Researcher: The target is a ubiquitin-like domain-containing protein from Brassicaceae, with this sequence: MEISITKVNGKSINLEVDDSSDTIHLKIHGPTRKLVLRLGPEPDMDLDSEPVMRISVSTLGGKTLNLEVKETDTTKIVKNKIRGLGGPSVNQQVLIFEGITLLSGRTLASYGIKTGSELLMMSQQCGC

The starting design is an antibody Fv: VH: QVQLQQWGAGLLKPSETLSLTCAVYGGSISRSYWSWIRQPPGKGLEWIGEILSSGIISYNPSLKSRVTMSVDTSKNQFSLKVSSVTAADTAVYFCARRWDSEPAPSVWGKGTTVTVSS VL: QSVLTQPPSASGTPGQRVSISCSGSSSNFGNINVWWYQQLPGTAPKLLIFDNNKRPSGVPDRFSGSKSGTSASLAISGLRSEDEADYYCAARDWFRAELVFGTGTKVTVL

A model of the two together, with the target as the first chain:
Amino acid sequence: MEISITKVNGKSINLEVDDSSDTIHLKIHGPTRKLVLRLGPEPDMDLDSEPVMRISVSTLGGKTLNLEVKETDTTKIVKNKIRGLGGPSVNQQVLIFEGITLLSGRTLASYGIKTGSELLMMSQQCGC
Amino acid sequence: QVQLQQWGAGLLKPSETLSLTCAVYGGSISRSYWSWIRQPPGKGLEWIGEILSSGIISYNPSLKSRVTMSVDTSKNQFSLKVSSVTAADTAVYFCARRWDSEPAPSVWGKGTTVTVSS
Amino acid sequence: QSVLTQPPSASGTPGQRVSISCSGSSSNFGNINVWWYQQLPGTAPKLLIFDNNKRPSGVPDRFSGSKSGTSASLAISGLRSEDEADYYCAARDWFRAELVFGTGTKVTVL
Repeated sequence: MEISITKVNGKSINLEVDDSSDTIHLKIHGPTRKLVLRLGPEPDMDLDSEPVMRISVSTLGGKTLNLEVKETDTTKIVKNKIRGLGGPSVNQQVLIFEGITLLSGRTLASYGIKTGSELLMMSQQCGC
Repeated sequence: QVQLQQWGAGLLKPSETLSLTCAVYGGSISRSYWSWIRQPPGKGLEWIGEILSSGIISYNPSLKSRVTMSVDTSKNQFSLKVSSVTAADTAVYFCARRWDSEPAPSVWGKGTTVTVSS
Repeated sequence: QSVLTQPPSASGTPGQRVSISCSGSSSNFGNINVWWYQQLPGTAPKLLIFDNNKRPSGVPDRFSGSKSGTSASLAISGLRSEDEADYYCAARDWFRAELVFGTGTKVTVL
């Protein structure tokens, strides 16, 4: 049995509920018509017509990452992409652009980040 | 969910170029890392590399000099080429999709068997 | 981390519990995110466990993952004949920017 949850941002979460094992209690905040939660690494693939941009992220250890992002992505989304490349957990990352520490809830556009922008990442993990 | 269908020439002579294509169904080729992994007969999995539609590429260093990957967004396809093949390149080759927030692939093609004659 | 080491084989009788270890270098392994794949004979790998211990939808709960210190483990409880397959751990090597697969474990059901 599958339950679908649509988030406030329009993204959907699918939930597969097995009658034999689990009870899931959900509170819905905001207007939604369907709850979907899927347990898995693969998020729903939204149709997305926004242009992508390329940025680089440098670390103190000299490593440079090249990322594909959108200007509407939040700082948290960028931190998650860094984790996908084997980097530190989101909570251990500090991203800096032109001397400004990026706040997790703010968009890249709000900081003026564009294609070719260079970010710095600092981490408490392993002294990297 | 995204589905992957792959094809390419299965029998090669030494020094030829291996060329494989993977088509993406049920989703856009944008926003994901598209990966190639191979498995020689009786052996384990070896990551070849991955590519984003923007052209960002990461390769296994041991193969980097011989490997080219590309994306054709108009056809919703991505491709692998391995030049100067030898018998050591005989393997099953898989295409796969990795979501960019995850370290490893979640969706795999069925594989293409490639044999390089001696 | 360029190598994830697994035992080459493991076996059990139906209904038993089988565990498979996956070991990496101690300098990096404690923080890495371990995934597990099942490969039935003649097929592509299938995702079994993600993020060390989470099951995707459709994977039976008799498969479980754990990670402690420098080692990760996949456990199969209630072993069944259809579990006879090769199993691979995988993780991303941060310093080399590579996806690394474990050496693989063949599980045999006796």

How does it sit?

Modeller: The structures and binding effects here are all predicted, not measured. Numbering is sequential along each chain; binder residues carry VH or VL, and the rest are the target's.

CDR-H2 lies against the strand from Asn66 to Glu68. CDR-H3 meets a helix, where VH Asp100 forms a salt bridge with Lys81 and VH Arg98 hydrogen-bonds to the Gly84 backbone. In CDR-L3, VL Arg92 and VL Trp94 cover the end of that helix and the following loop.

Researcher: Should I expect VH Arg31Glu to boost binding?

Modeller: No, expect a decline. In CDR-H1, VH Arg31 pairs with Asp48 but lies near the positive Lys70 and Lys81. The mutant cannot be placed reliably, so I can only infer that facing Asp48 with another acid outweighs any relief near the lysines.

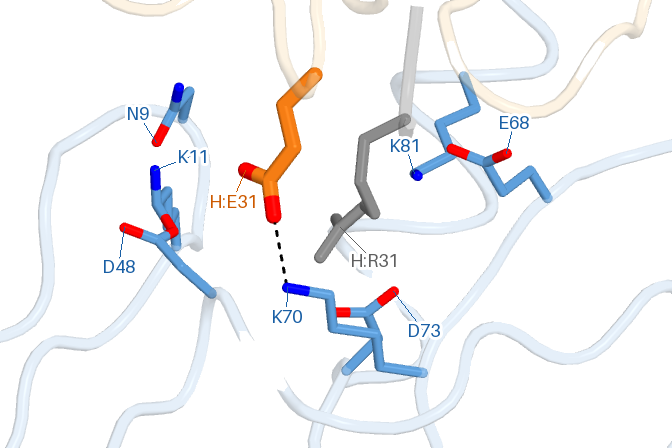
VH Arg31Glu, with the old side chain gray, the new one orange, and target residues including Asp48, Lys70 and Lys81 blue. Each close-up shows one of several predicted models, with close polar atoms joined by dashes; only those that persist from model to model count as bonds in the text.

Researcher: Is predicted binding lower or higher after VH Glu102Met + VL Arg92Ile?

Modeller: Much lower. VH Glu102 in CDR-H3 rests on Pro41, and VL Arg92 on Leu85 and Gly86. There is no trustworthy pose for the hydrophobic replacements, and this pair cannot tell us which does the damage.

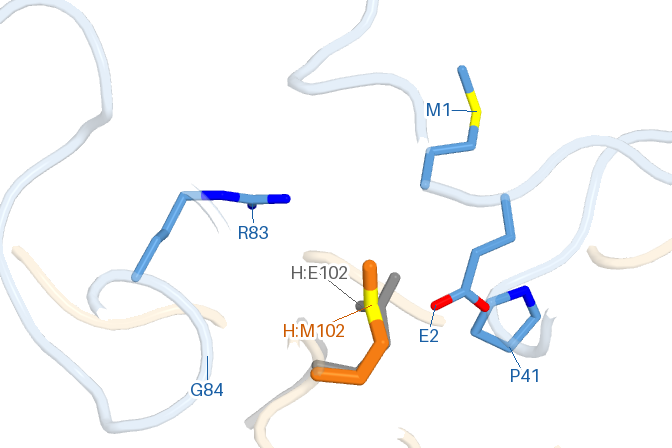
VH Glu102Met with target Pro41, Arg83 and Gly84.

Researcher: Would VL Ala97Leu make a stronger or weaker binder?

Modeller: Stronger, by prediction, and it becomes the current lead. The alanine in CDR-L3 only grazes Lys63, whereas leucine reaches Leu65, plausibly burying more hydrophobic surface. The binder also shifts, and VL Asn31 gains a backbone hydrogen bond with Arg83.

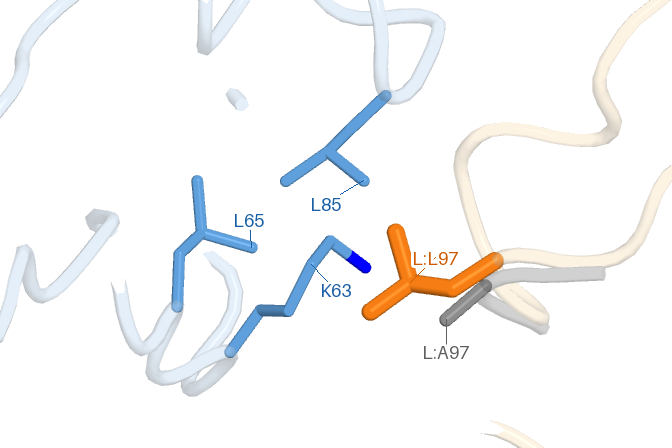
VL Ala97Leu with target Lys63, Leu65 and Leu85.

Researcher: Characterise the binding outcome of VH Leu52Tyr + VL Leu97Glu.

Modeller: Impaired binding is predicted, relative to the current lead. The tyrosine in CDR-H2 lies against Glu68, as the leucine does. The glutamate trades packing on Leu65 for packing and a salt bridge with Lys63. Salt bridges to Arg83 appear elsewhere, while CDR-H2 loses some contacts. Hydrophobic contact may be worth more here than the new charge pairs, though neither mutation is isolated.

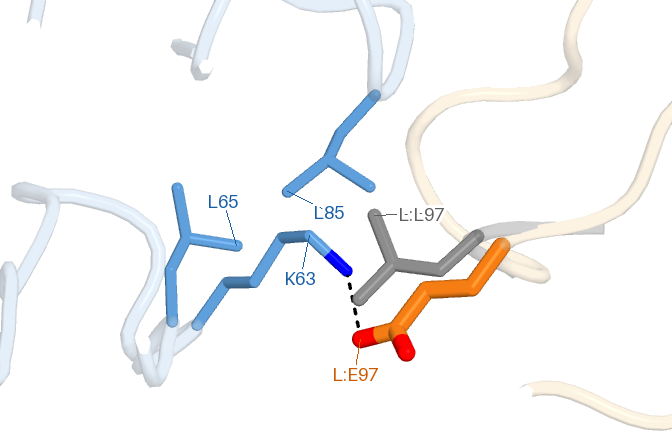
VL Leu97Glu with target Lys63, Leu65 and Leu85.

Researcher: Should I expect VH Ser53Asn + VH Ser54Lys to boost binding?

Modeller: No, expect essentially no change. In CDR-H2, asparagine turns a marginal contact with Glu68 into a hydrogen bond. Lysine gives up the serine's hydrogen bonds to Glu68 and finds no lasting partner. Gain and loss may cancel, and the current lead stays.

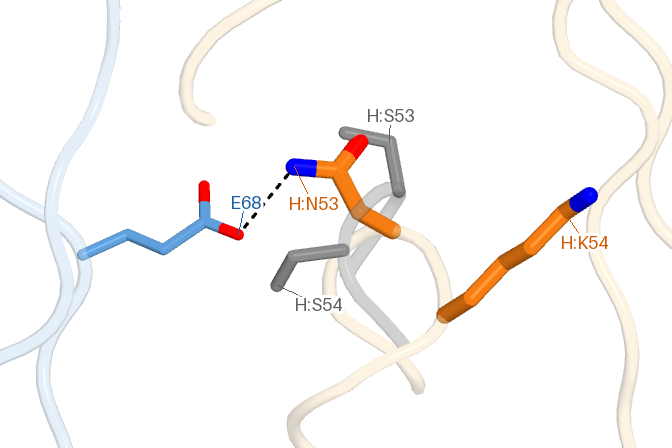
VH Ser53Asn + VH Ser54Lys with target Glu68, the old binder overlaid on the new pose.

Researcher: Is predicted binding lower or higher after VH Ser101Asp + VL Phe95Glu?

Modeller: Higher, so both join the current lead. The aspartate in CDR-H3 keeps the serine's contact with Asn80. In CDR-L3, glutamate exchanges the phenylalanine's packing on Cys128 and backbone hydrogen bond to Lys63 for a salt bridge with Lys63, and the pose adjusts. Acids may suit this lysine-rich surface, but the credit belongs to the pair.

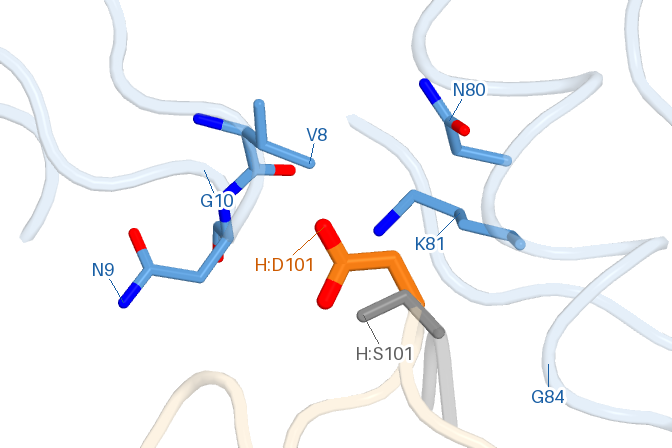
VH Ser101Asp with target Asn80, Lys81 and Gly84.

Researcher: Would you call the VH Ser54Gly mutant a stronger or weaker binder?

Modeller: Neither; it is predicted to be comparable, and is not kept. Glycine loses the side-chain hydrogen bond and packing with Glu68 but retains the backbone bonds with Arg54 and Glu68. As the binder shifts, new backbone bonds link VH Gly55 to Glu68 and VL Trp94 to Lys63, perhaps compensating.

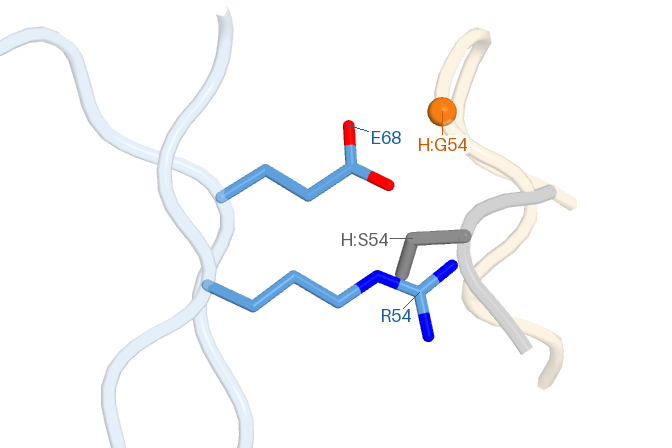
VH Ser54Gly with target Arg54 and Glu68.

Researcher: Characterise the binding outcome of VH Asp100Gln + VL Trp94Met.

Modeller: Computed binding is impaired. Glutamine still touches Lys81 and hydrogen-bonds to Glu68, but being neutral it loses the salt bridge. Methionine keeps Leu65 and Leu85 through Gly87, without the tryptophan's reach to Lys63, Pro88 and Met121. VL Glu95 also loses its salt bridge. Any of these losses could contribute.

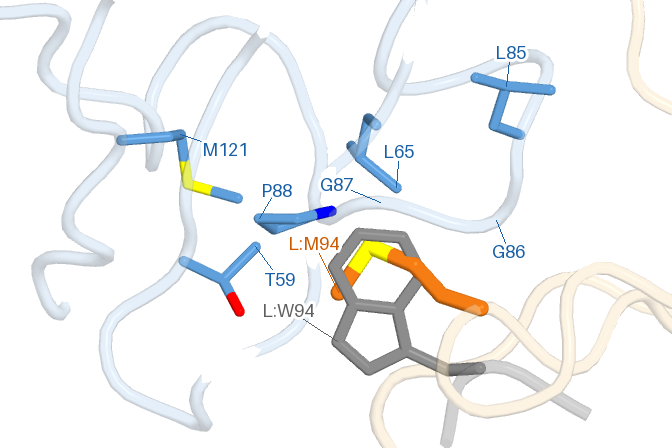
VL Trp94Met with target Leu65, Leu85, Pro88 and Met121.

Researcher: Should I expect a boost from VH Leu52Tyr + VH Ile56Glu?

Modeller: No, expect a decline. Tyrosine again preserves the contact with Glu68. VH Ile56 lies across Arg54, Asn66, Leu67 and Glu68; glutamate abandons that packing and brings a negative charge near Glu68, while VH Ser54 loses its backbone bonds. Repulsion is a plausible cause, although the tyrosine may share the blame.

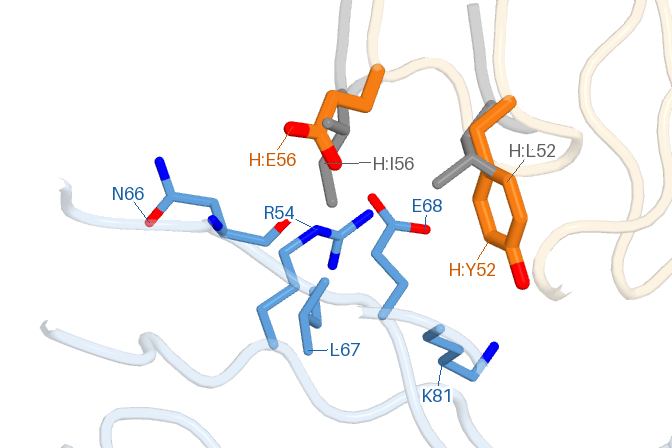
VH Leu52Tyr + VH Ile56Glu with target Arg54, Asn66, Leu67 and Glu68.

Researcher: Is predicted binding lower or higher after VH Arg98Gln?

Modeller: Far lower. The arginine donates a hydrogen bond to the Gly84 backbone, near the helix's C-terminal end, where positive charge is generally welcome. Glutamine is shorter and neutral, which may explain the drop, but the mutant's placement is too uncertain to confirm it.

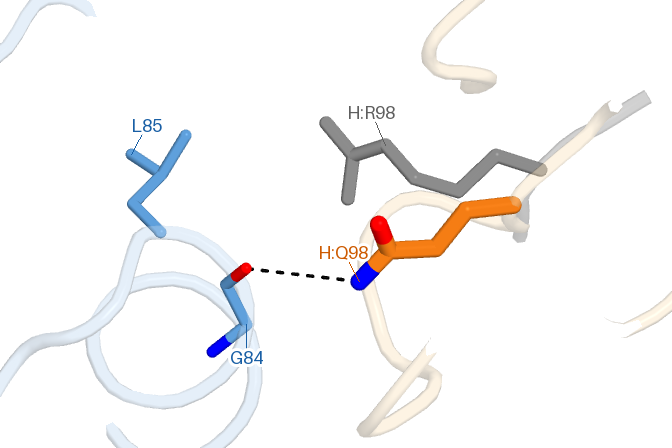
VH Arg98Gln with target Gly84 and Leu85.

Researcher: Would VH Arg31Gly + VL Trp94Tyr make a stronger or weaker binder?

Modeller: Weaker, as modelled. Glycine removes a positive charge near Lys70 but offers only a faint touch on Glu68. In a shifted pose, tyrosine keeps much of the tryptophan's footprint yet misses Leu85 and Met121. The larger ring system may cover this patch better, though the lost arginine could also matter.

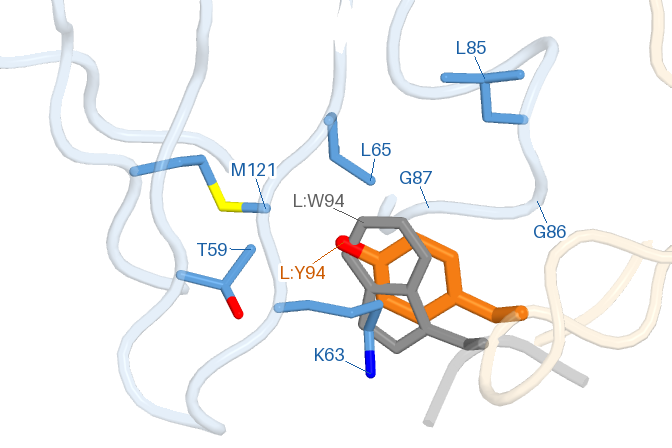
VL Trp94Tyr with target Lys63, Leu65, Leu85 and Met121.

Researcher: Characterise the binding outcome of VH Gly55Glu.

Modeller: Improved binding is predicted, making this the current lead. The glycine in CDR-H2 hardly reaches Arg54, while glutamate lies against it and forms a salt bridge. The binder moves and VH Ser54 loses its hydrogen bonds with Arg54 and Glu68, a cost the new pairing apparently outweighs.

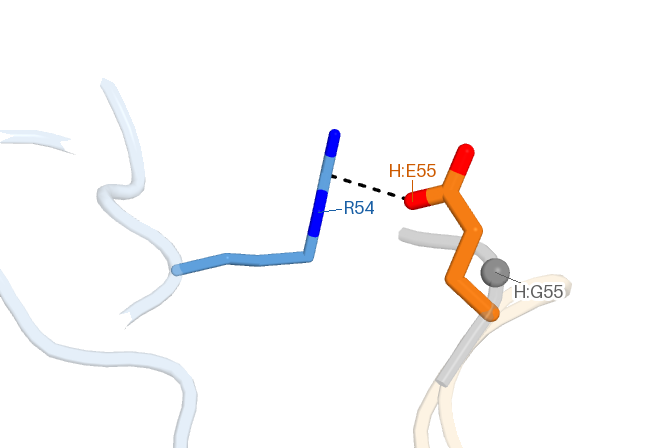
VH Gly55Glu with target Arg54.

Researcher: Should I expect VH Arg98Tyr to boost binding?

Modeller: No, expect a steep decline. No dependable pose emerges to show what becomes of the bond to Gly84. Since a bulky aromatic fares poorly, as glutamine does, I infer that the position needs arginine's charge or hydrogen-bonding geometry.

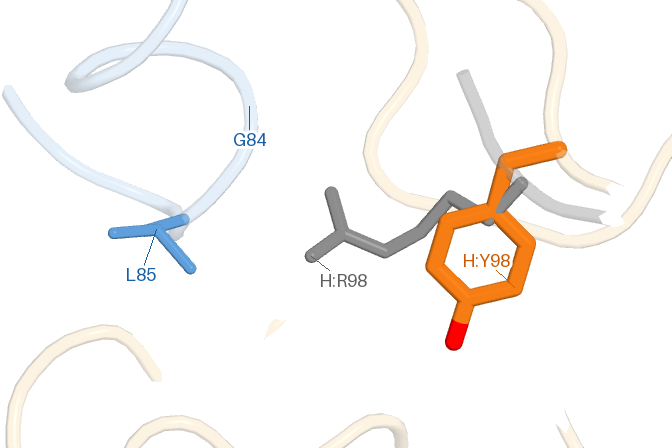
VH Arg98Tyr with target Gly84 and Leu85, the mutant overlaid on the earlier design's pose.

Researcher: Is predicted binding lower or higher after VL Arg92Pro?

Modeller: Much lower. The arginine lies against Leu85 and Gly86, and the mutant's contacts cannot be assigned with confidence. Proline may distort CDR-L3, but the pair containing isoleucine here also drops sharply, suggesting that the arginine itself matters.

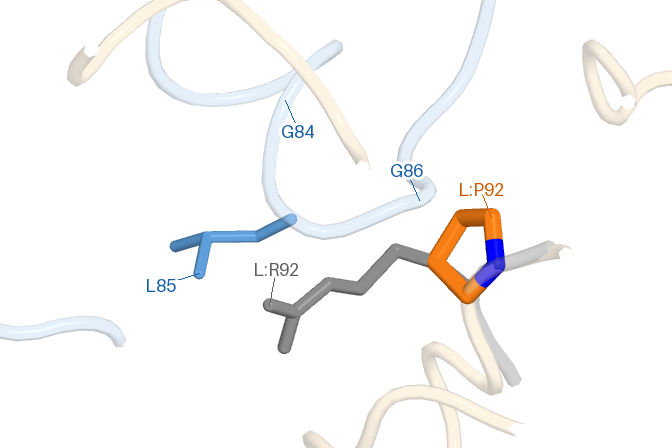
VL Arg92Pro with target Gly84, Leu85 and Gly86, the mutant overlaid on the earlier design's pose.

Researcher: Would VL Glu95Asp make a stronger or weaker binder?

Modeller: Neither; predicted binding is comparable, and glutamate stays. In the current lead, VL Glu95 now only brushes Lys63, as does aspartate, so shortening the acid seems to sacrifice little.

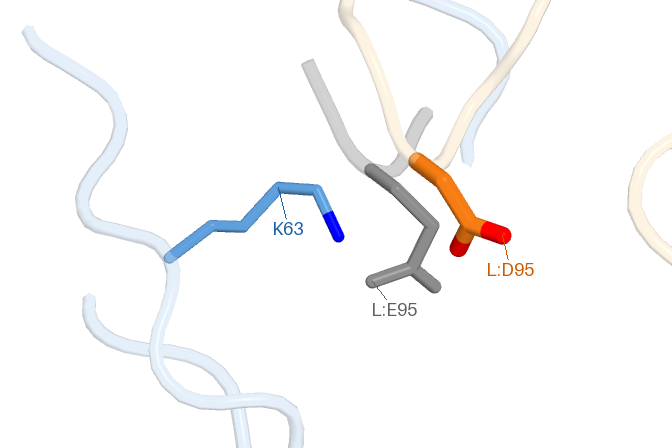
VL Glu95Asp with target Lys63.

Researcher: Characterise the binding outcome of VL Phe50Tyr.

Modeller: Binding is predicted to be about unchanged, so phenylalanine stays. Although the pose moves, neither residue at this framework position holds a persistent contact, presumably leaving the added hydroxyl little to do.

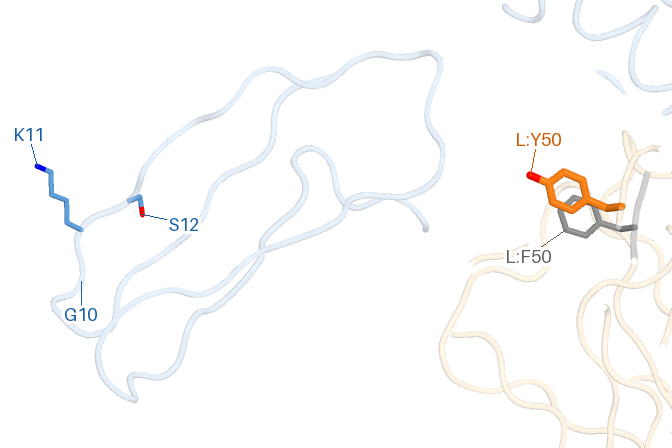
VL Phe50Tyr with target Gly10, Lys11 and Ser12.

Researcher: Which design ranks best overall?

Modeller: The one carrying VH Gly55Glu + VH Ser101Asp + VL Phe95Glu + VL Ala97Leu. It is predicted to bind far better than the start, with moderate confidence in its interface.

Its sequence is: VH: QVQLQQWGAGLLKPSETLSLTCAVYGGSISRSYWSWIRQPPGKGLEWIGEILSSEIISYNPSLKSRVTMSVDTSKNQFSLKVSSVTAADTAVYFCARRWDDEPAPSVWGKGTTVTVSS VL: QSVLTQPPSASGTPGQRVSISCSGSSSNFGNINVWWYQQLPGTAPKLLIFDNNKRPSGVPDRFSGSKSGTSASLAISGLRSEDEADYYCAARDWERLELVFGTGTKVTVL

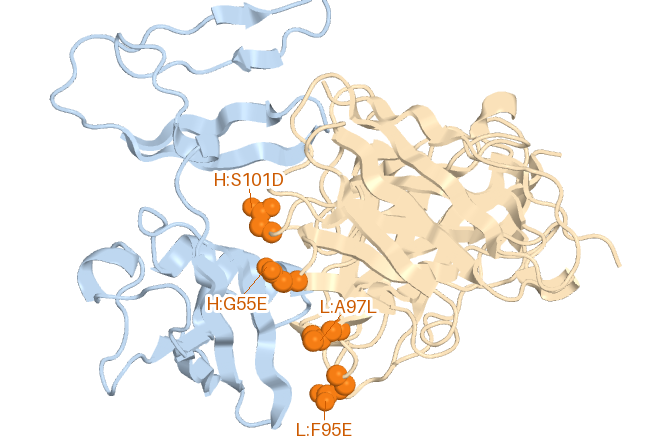
The whole final complex, target pale blue and binder pale orange, with side chains that differ from the start as orange spheres.

Researcher: What does this target want from a binder?

Modeller: The predictions favor arginines at VH 98 and VL 92, against Gly84 to Gly86; the largest losses all involve replacing one of them. They also favor leucine at VL 97 against Leu65, and glutamate at VH 55 facing Arg54.

On the less certain evidence of paired mutations, they favor tryptophan at VL 94 across Leu65, Leu85 and Met121, isoleucine at VH 56 along the strand, aspartate at VH 100 beside Lys81, and acids at VH 101 and VL 95. VH 54 tolerates glycine, and VL 50 tyrosine.

Negative charge appears useful only in particular places. The predictions argue against acids at VH 31 near Asp48, at VH 56 near Glu68, and at VL 97, where a salt bridge comes at the expense of hydrophobic packing.